Side-chain substitutions in a nanobody directed at a thioesterase domain

The target was a thioesterase domain-containing protein from Lactobacillaceae. The site was a patch of strands and adjoining loops with both polar and hydrophobic side chains. Structures and outcomes were all computed, and no binding was measured.

Target sequence: MTVAKFLHLNAEILTAELVTVTLPITAQTKQPYGVVHGGINALIAEEAASLGANEALKAAGRLDEVAVGVDIQTHHLASVTQGVLEGRATPIKIGGRIQTWQVTIREMITDTETAFSTVTLTSMSRPK

Starting nanobody: EVQLVESGGGLVQAGGSLRLSCVASGITIENRITAWYRQPPGNERDWVATIYYEVTFYADSVKGRFTVSRDNAKNTLYLQMNSLEPEDTATYYCWDYRARIWGQGTLVTVSS

The predicted pose of the binder on its target:
């Protein structure tokens, strides 16, 4: 069981130019105070950016490579207690070896932006 | 083509119950983020309830009285409304967050 399946983290749009992922807020995603753990924003951001970076590698015909996260910076903008979080990832720059993606995270019912992230990824040979 | 069709509205006395249905076509409702909204006469459309997989969320005004659910075999979203009050009078709409479409709505009138 992957973390994505355990948390119901699903890709809704999956392309080299746009990725959206969703995650329903449950008790497992919360702090004891009842708000979503800030680390969930970062998890959503890294997943969305990684999926997008891999789509970019595929589009470039680089099927023997995978994108691996190097750096993530997440700015936490608002707290939420219920609903569905959506991460929307778009590329800032797709280089030969380094990709930089931006991700906005929002709660979909109230349209509340909960975080903004930048994610840097590098390509490496696909594990066997 | 994606379509959502609501039904089950009608006139009901305060304290009564009613179940609304929203039949979906062109999408598989099982893995969708879907919701019920309502528009009271002369007012803006208000969120009522959302369902995604087994997780449900409710507006404070309906919590404990309304239940959102779905039947995947019938590709149908439901809203069970209990302990109805006159302020629940509205046209009820279903909504799919991904397709960003509304149904045509079904009118619920709660009389005192």
């Amino acid at each position: 069981m992957t973390v994505a399946k355990f948390l119901h983290l699903n890709a809704e749009i999956l392309t080299a130019e746009l990725v959206t992922v969703t995650l329903p807020i449950t008790a497992q995603t919360k702090q004891p105070y009842g708000v979503v753990h800030g680390g969930i924003n970062a998890l959503i951001a890294e997943e969305a950016a990684s999926l997008g970076a891999n789509e970019a590698l595929k589009a470039a015909g680089r099927l023997d490579e995978v994108a691996v996260g190097v750096d993530i910076q997440t700015h936490h903008l608002a707290s939420v207690t219920q609903g569905v979080l959506e991460g929307r990832a778009t590329p800032i720059k797709i280089g030969g070896r380094i990709q930089t993606w931006q991700v906005t995270i929002r709660e979909m019912i109230t349209d509340t932006e909960t975080a903004f992230s930048t994610v840097t990824l590098t390509s490496m040979s696909r594990p066997k | 083509e994606v379509q959502l069709v609501e039904s089950g509205g009608g006139l009901v006395q305060a304290g009564g119950s009613l179940r609304l249905s929203c039949v979906a076509s062109g999408i598989t409702i099982e893995n969708r983020i879907t919701a019920w909204y309502r528009q009271p006469p002369g007012n803006e459309r208000d969120w009522v309830a959302t369902i995604y997989y087994e997780v449900t969320f409710y507006a404070d005004s309906v919590k404990g009285r309304f239940t959102v659910s779905r039947d995947n075999a019938k590709n149908t979203l439901y809203l069970q409304m209990n302990s109805l009050e006159p302020e629940d009078t509205a046209t009820y709409y279903c909504w799919d967050y991904r397709a960003r479409i509304w149904g045509q709505g079904t009118l619920v009138t709660v009389s005192s």

Residues were numbered sequentially along each chain, without an antibody scheme. In the starting model, CDR2 supplied most contacts: binder Y52 and Y53 met the target's strands around N10, while V55 and F57 lay against its loops. Framework W47 touched target Q82 and I109, and CDR1 and CDR3 both reached target M108. Each design was built on the running best, initially this nanobody, and compared with it.

Y53D + F57P was predicted to be strongly deleterious. Binder Y53 had hydrogen-bonded to target N10, and F57 had rested against target Q82, G83 and I109. With both rings gone, no reliable binding arrangement emerged, perhaps because too much contact surface was lost.

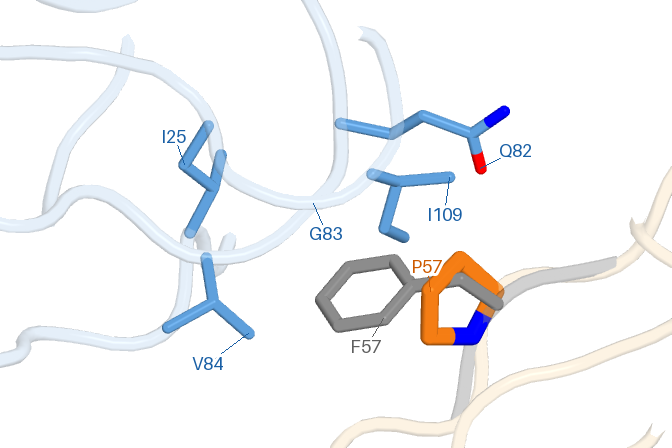
F57P superimposed on the earlier pose near target Q82, G83 and I109, with the old side chain gray, the new one orange and target residues blue. In every panel, a dashed line is a polar contact in that particular model; the text follows the consensus of the predictions, so the two can differ.

Y52E + R98K came out far behind in the prediction, and the complex could not be modelled with confidence. Binder Y52 had hydrogen-bonded to target N10, E12 and T22, while R98 in CDR3 formed a salt bridge with E12. Lysine kept the positive charge, but a glutamate near E12 may have been repelled.

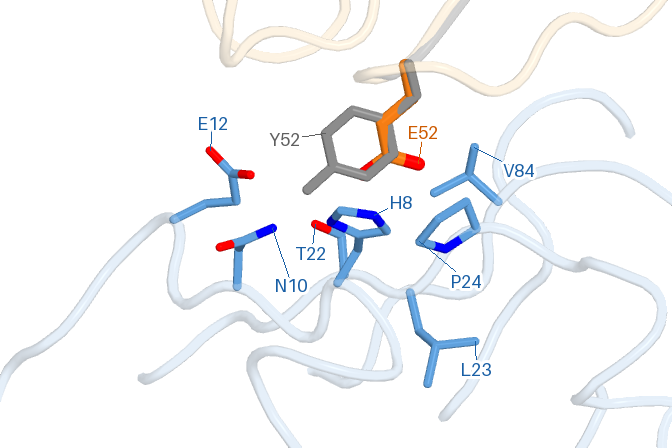
Y52E superimposed on the earlier pose near target N10, E12 and T22.

With I33Y + T50Y, the modelled interface deteriorated sharply, leaving the nanobody's placement uncertain. I33 in CDR1 had contacted target T22, V84 and M108, and T50 in CDR2 had contacted target I109. Two added rings plausibly crowded this region.

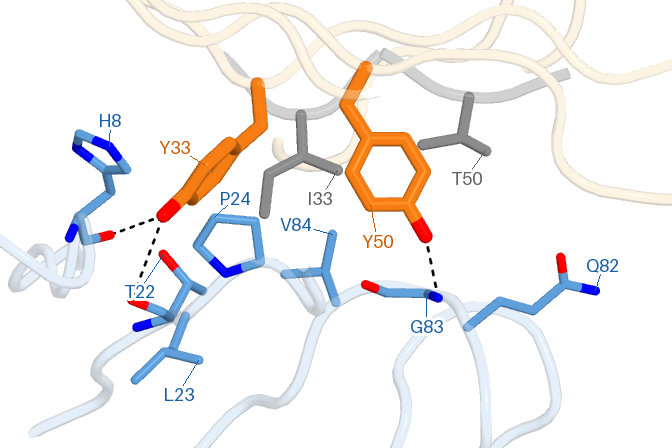
I33Y + T50Y with target T22, P24 and V84.

Y52F was computed to be unfavorable. The ring still lay against target T22, P24 and V84, but removing the hydroxyl cost three hydrogen bonds. A new bond from binder R98 to the target's E12 backbone apparently did not compensate in this setting.

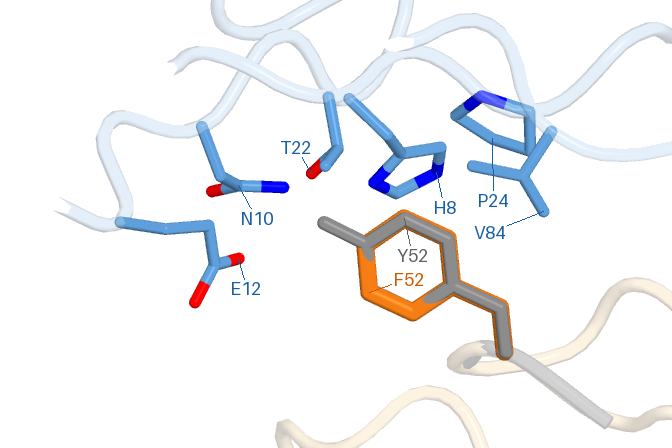
Y52F with target N10, E12, T22 and V84.

Y52L + F57Y scored far below the running best and yielded no dependable pose. Leucine could supply neither the flat ring nor the hydrogen bonds of binder Y52, while tyrosine added a polar group where F57 had met the target's loops.

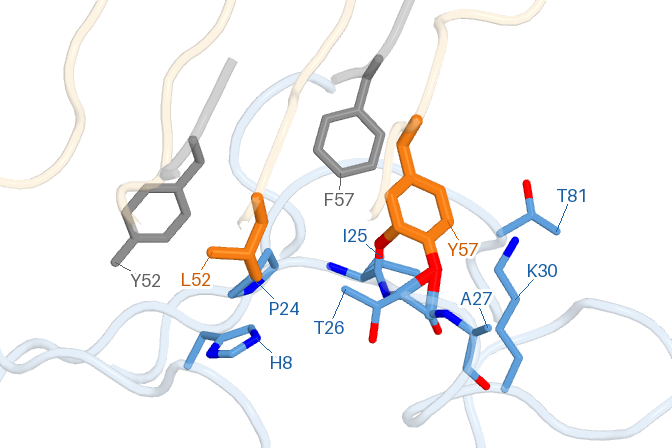
Y52L + F57Y with target H8, P24, I25 and T26.

F57Y + Y97V was predicted to be highly deleterious. Besides adding the hydroxyl at binder position 57, it shortened the CDR3 side chain that had leaned on target M108. Without a credible complex, the two effects could not be separated.

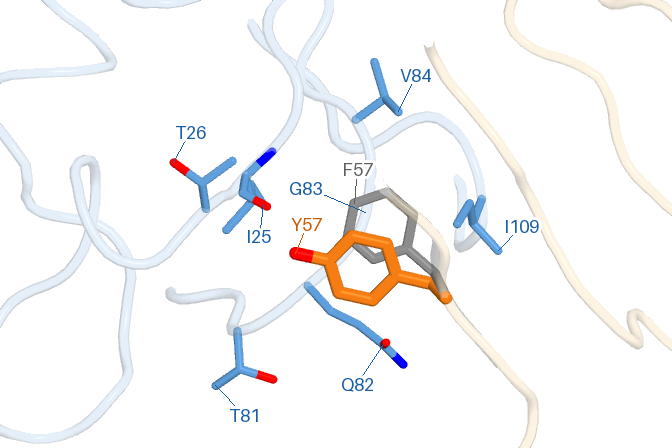
F57Y superimposed on the earlier pose near target Q82, G83 and I109.

Y52W + Y97F fell far behind, with no well-defined predicted complex. Both binder positions stayed aromatic but lost their hydroxyls, and tryptophan may have been too broad for the space beside target T22, P24 and V84.

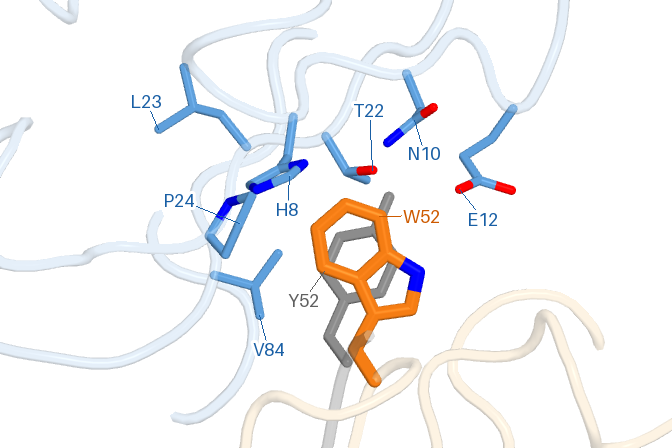
Y52W with target T22, P24 and V84.

The modelled interface deteriorated with Y53N. Binder Y53 had both covered and hydrogen-bonded to target N10, whereas asparagine only grazed it. Although binder F57 gained contact with target V84, the result suggested that position 53 needed reach as well as polarity.

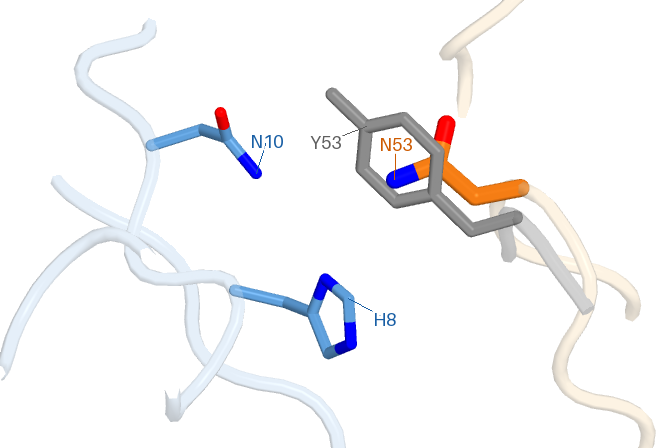
Y53N with target H8 and N10.

Y52M + F57L was computed to be very unfavorable. Methionine preserved the nonpolar contacts of binder Y52 without its hydrogen bonds, and leucine left target Q82, G83 and I109 for P24. The nanobody shifted, gaining contacts elsewhere but pulling its I33 off target V84 and M108 and its T50 off I109. The rings may have helped hold it in register.

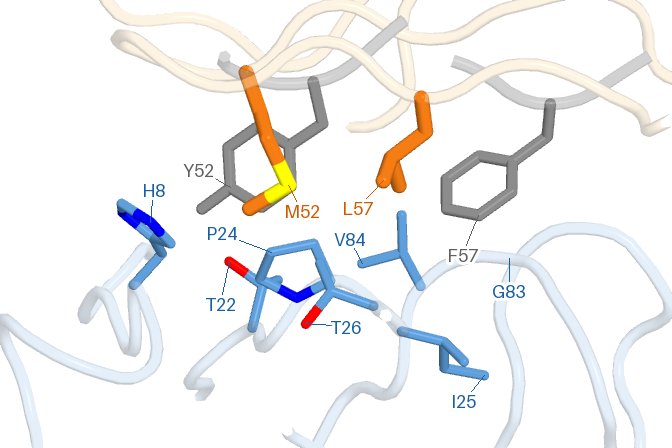
Y52M + F57L with target T22, P24, G83 and V84.

I33V + R98T scored below the running best. Valine retained the partners of binder I33, while threonine touched target E12 and I13 but could not form a salt bridge. Binder R32 took over that pairing with E12, and Y52 gained hydrogen bonds to the target backbone, so the contacts did not readily explain the decline.

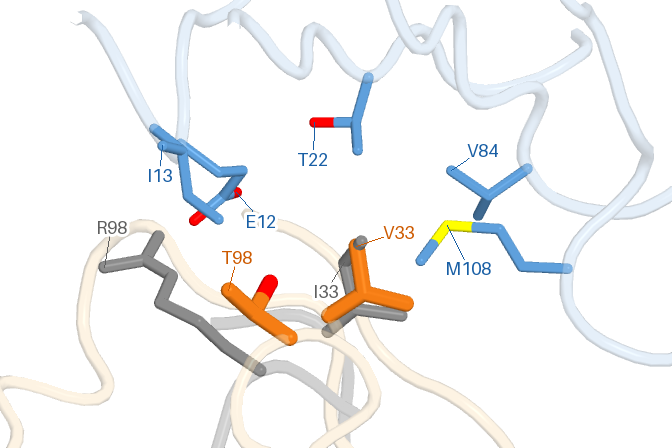
I33V + R98T with target E12, I13, V84 and M108.

Y52F + F57P came out far behind, and the prediction settled on no clear pose. The drop exceeded that of Y52F alone, which implicated the binder's proline, a residue that removed the ring facing target Q82, G83 and I109 and also constrained the backbone.

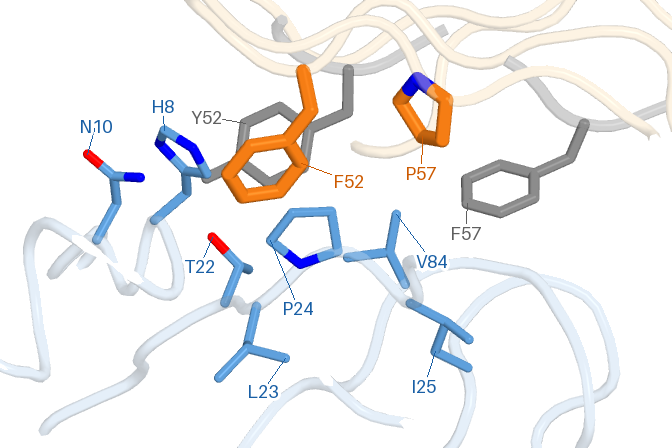
Y52F + F57P with target N10, T22, P24 and V84.

Y53S + F57V was predicted to be severely deleterious, giving no trustworthy complex. The shorter binder side chains probably could not reach target N10 or cover the Q82 and G83 loop as the rings had.

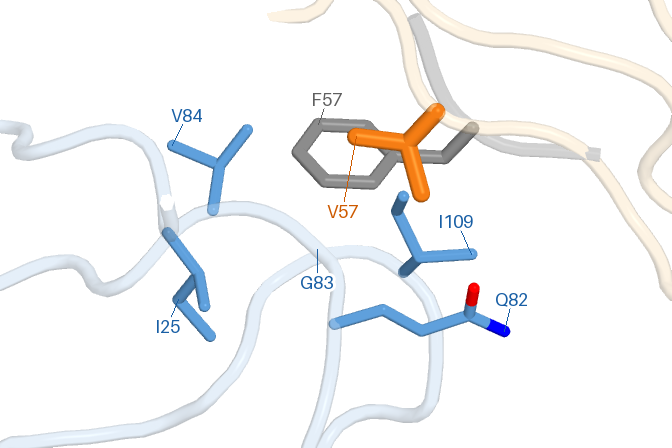
F57V with target Q82, G83, V84 and I109.

I33M was predicted to be beneficial and became the running best. Methionine gave up target T22 but kept V84 and M108. Binder F57 gained contact with target V84, and the backbone of binder Y58 hydrogen-bonded to target Q82. A flexible, unbranched side chain may have let CDR2 settle closer.

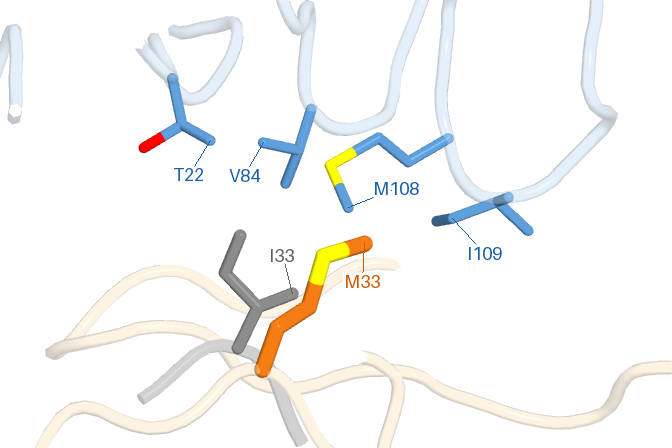
I33M with target T22, V84 and M108.

F57Y, made on this M33 background, was computed to be unfavorable. Tyrosine kept all the ring's contacts and added hydrogen bonds to the target backbone at I25 and G83, while binder M33 reached target I109. These gains did not account for the outcome, although stripping water from a hydroxyl can cost more than its new bonds return.

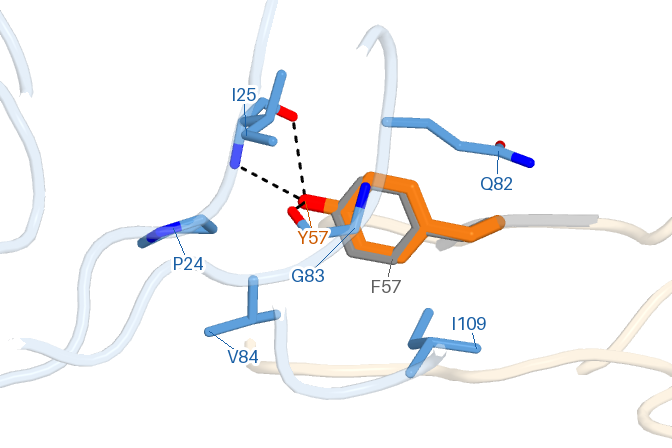
F57Y with target I25, G83, V84 and I109.

With Y52E + Y97F, the modelled interface deteriorated greatly and the pose became unreliable. Binder Y52 had been hydrogen-bonded to target E12 and T22, and Y97 had touched target M108 and I109. As before, an acid beside E12 was a plausible cause, though Y97F was never tested alone.

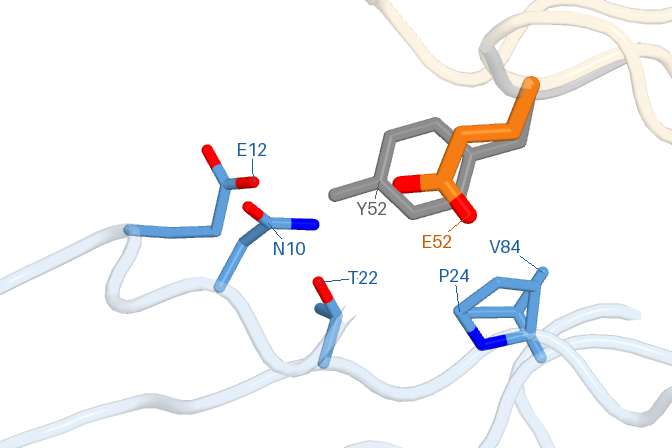
Y52E superimposed on the earlier pose near target E12, T22 and V84.

Y52F + Y97W came out ahead in the prediction, and both substitutions were carried forward. Binder F52 kept its nonpolar contacts without hydrogen bonds, and W97 presented a larger ring to target M108 and I109. Binder Y53 moved its ring contact from target N10 to H8, E54 hydrogen-bonded to H8, and F57 reached target I25. Because Y52F alone had been unfavorable, its effect may have been offset by tryptophan or altered by M33.

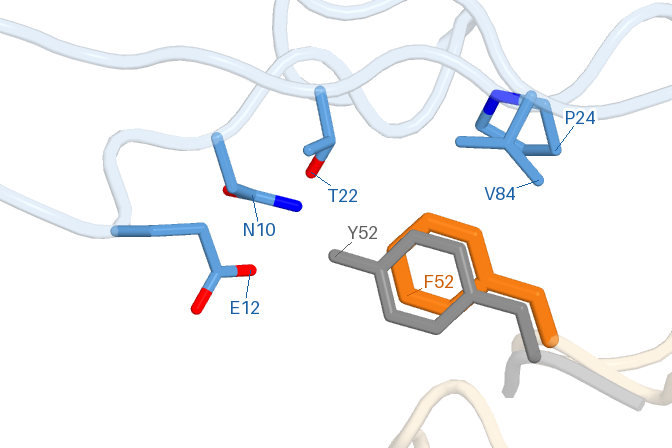
Y52F with target T22, P24 and V84.

F52Y + Y58L scored below the running best. The restored hydroxyl hydrogen-bonded to target N10 and T22, binder Y53 again lay against N10, and L58 kept the backbone bond to target Q82. The contacts offered no explanation, and either substitution could have been responsible.

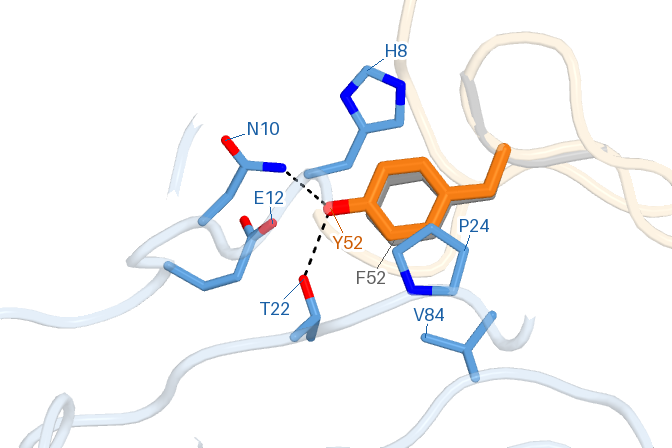
F52Y with target N10, E12 and T22.

The modelled interface improved with Y53R + V55F, which became the running best. Binder Y53 had touched target H8 and hydrogen-bonded to N10, whereas arginine ran alongside N10 and formed a salt bridge with E12. Binder F55 kept valine's contacts with target P24 and T26 and extended to H8. Charge pairing and broader coverage, in unknown proportion, apparently outweighed the loss of three links: binder F52 to target P24, E54 to H8 and F57 to I25.

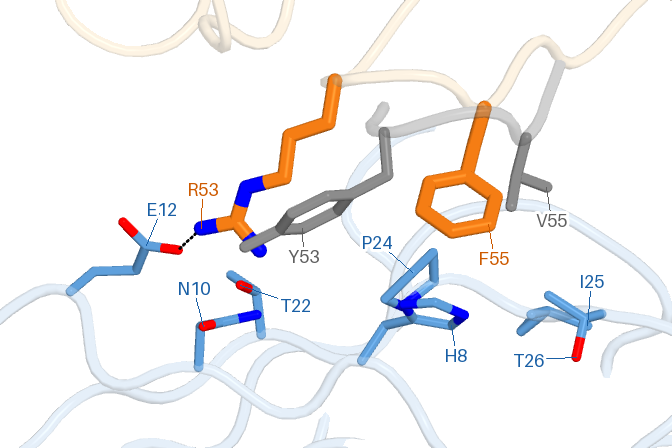
Y53R + V55F with target H8, N10, E12, P24 and T26.

I29L was predicted to be neutral and was not retained. Neither side chain at this CDR1 position made persistent contact with the target, and a new hydrogen bond from binder R53 to the target's H8 backbone brought no evident advantage.

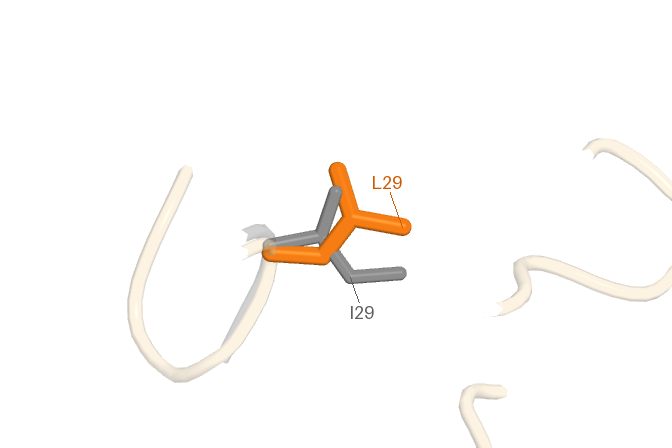
I29L, with no target residue close enough to be drawn.

The best design overall carried I33M + Y52F + Y53R + V55F + Y97W. It scored far above the starting nanobody, and its interface was predicted with confidence.

Final nanobody: EVQLVESGGGLVQAGGSLRLSCVASGITIENRMTAWYRQPPGNERDWVATIFREFTFYADSVKGRFTVSRDNAKNTLYLQMNSLEPEDTATYYCWDWRARIWGQGTLVTVSS

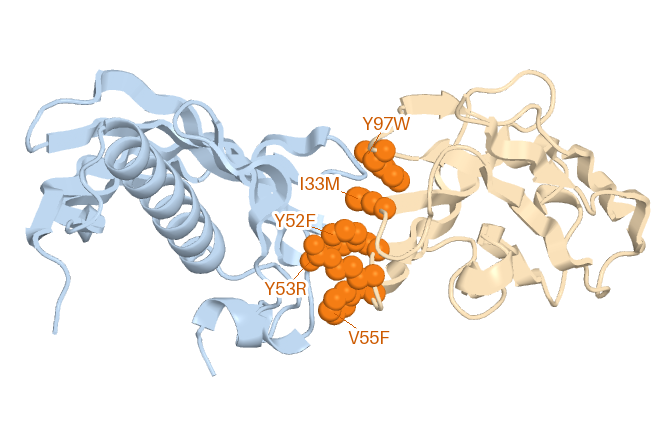
The whole final complex, with the target pale blue, the binder pale orange and side chains differing from the start as orange spheres.

For this target, the predictions favored a largely nonpolar core with a charge pair beside it. Target V84, M108 and I109 were covered by a flexible methionine at binder position 33, phenylalanine at 57 and tryptophan at 97, which in the final model also hydrogen-bonded to the M108 backbone. Binder W47, T50 and the Y58 backbone supported this patch at target Q82 and I109. Position 52 suited a six-membered ring against target T22 and V84, its hydroxyl being dispensable in the later designs. The favored pair at 53 and 55 was a long, basic side chain reaching target E12 and a ring spanning target H8, P24 and T26.

The predictions disfavored every replacement tried for F57 and every short side chain tried at 53. They also disfavored acidic, aliphatic or bulkier residues at 52 and paired tyrosines at 33 and 50, although these appeared only in double substitutions. Additional hydrogen bonds did not by themselves signal better predicted binding.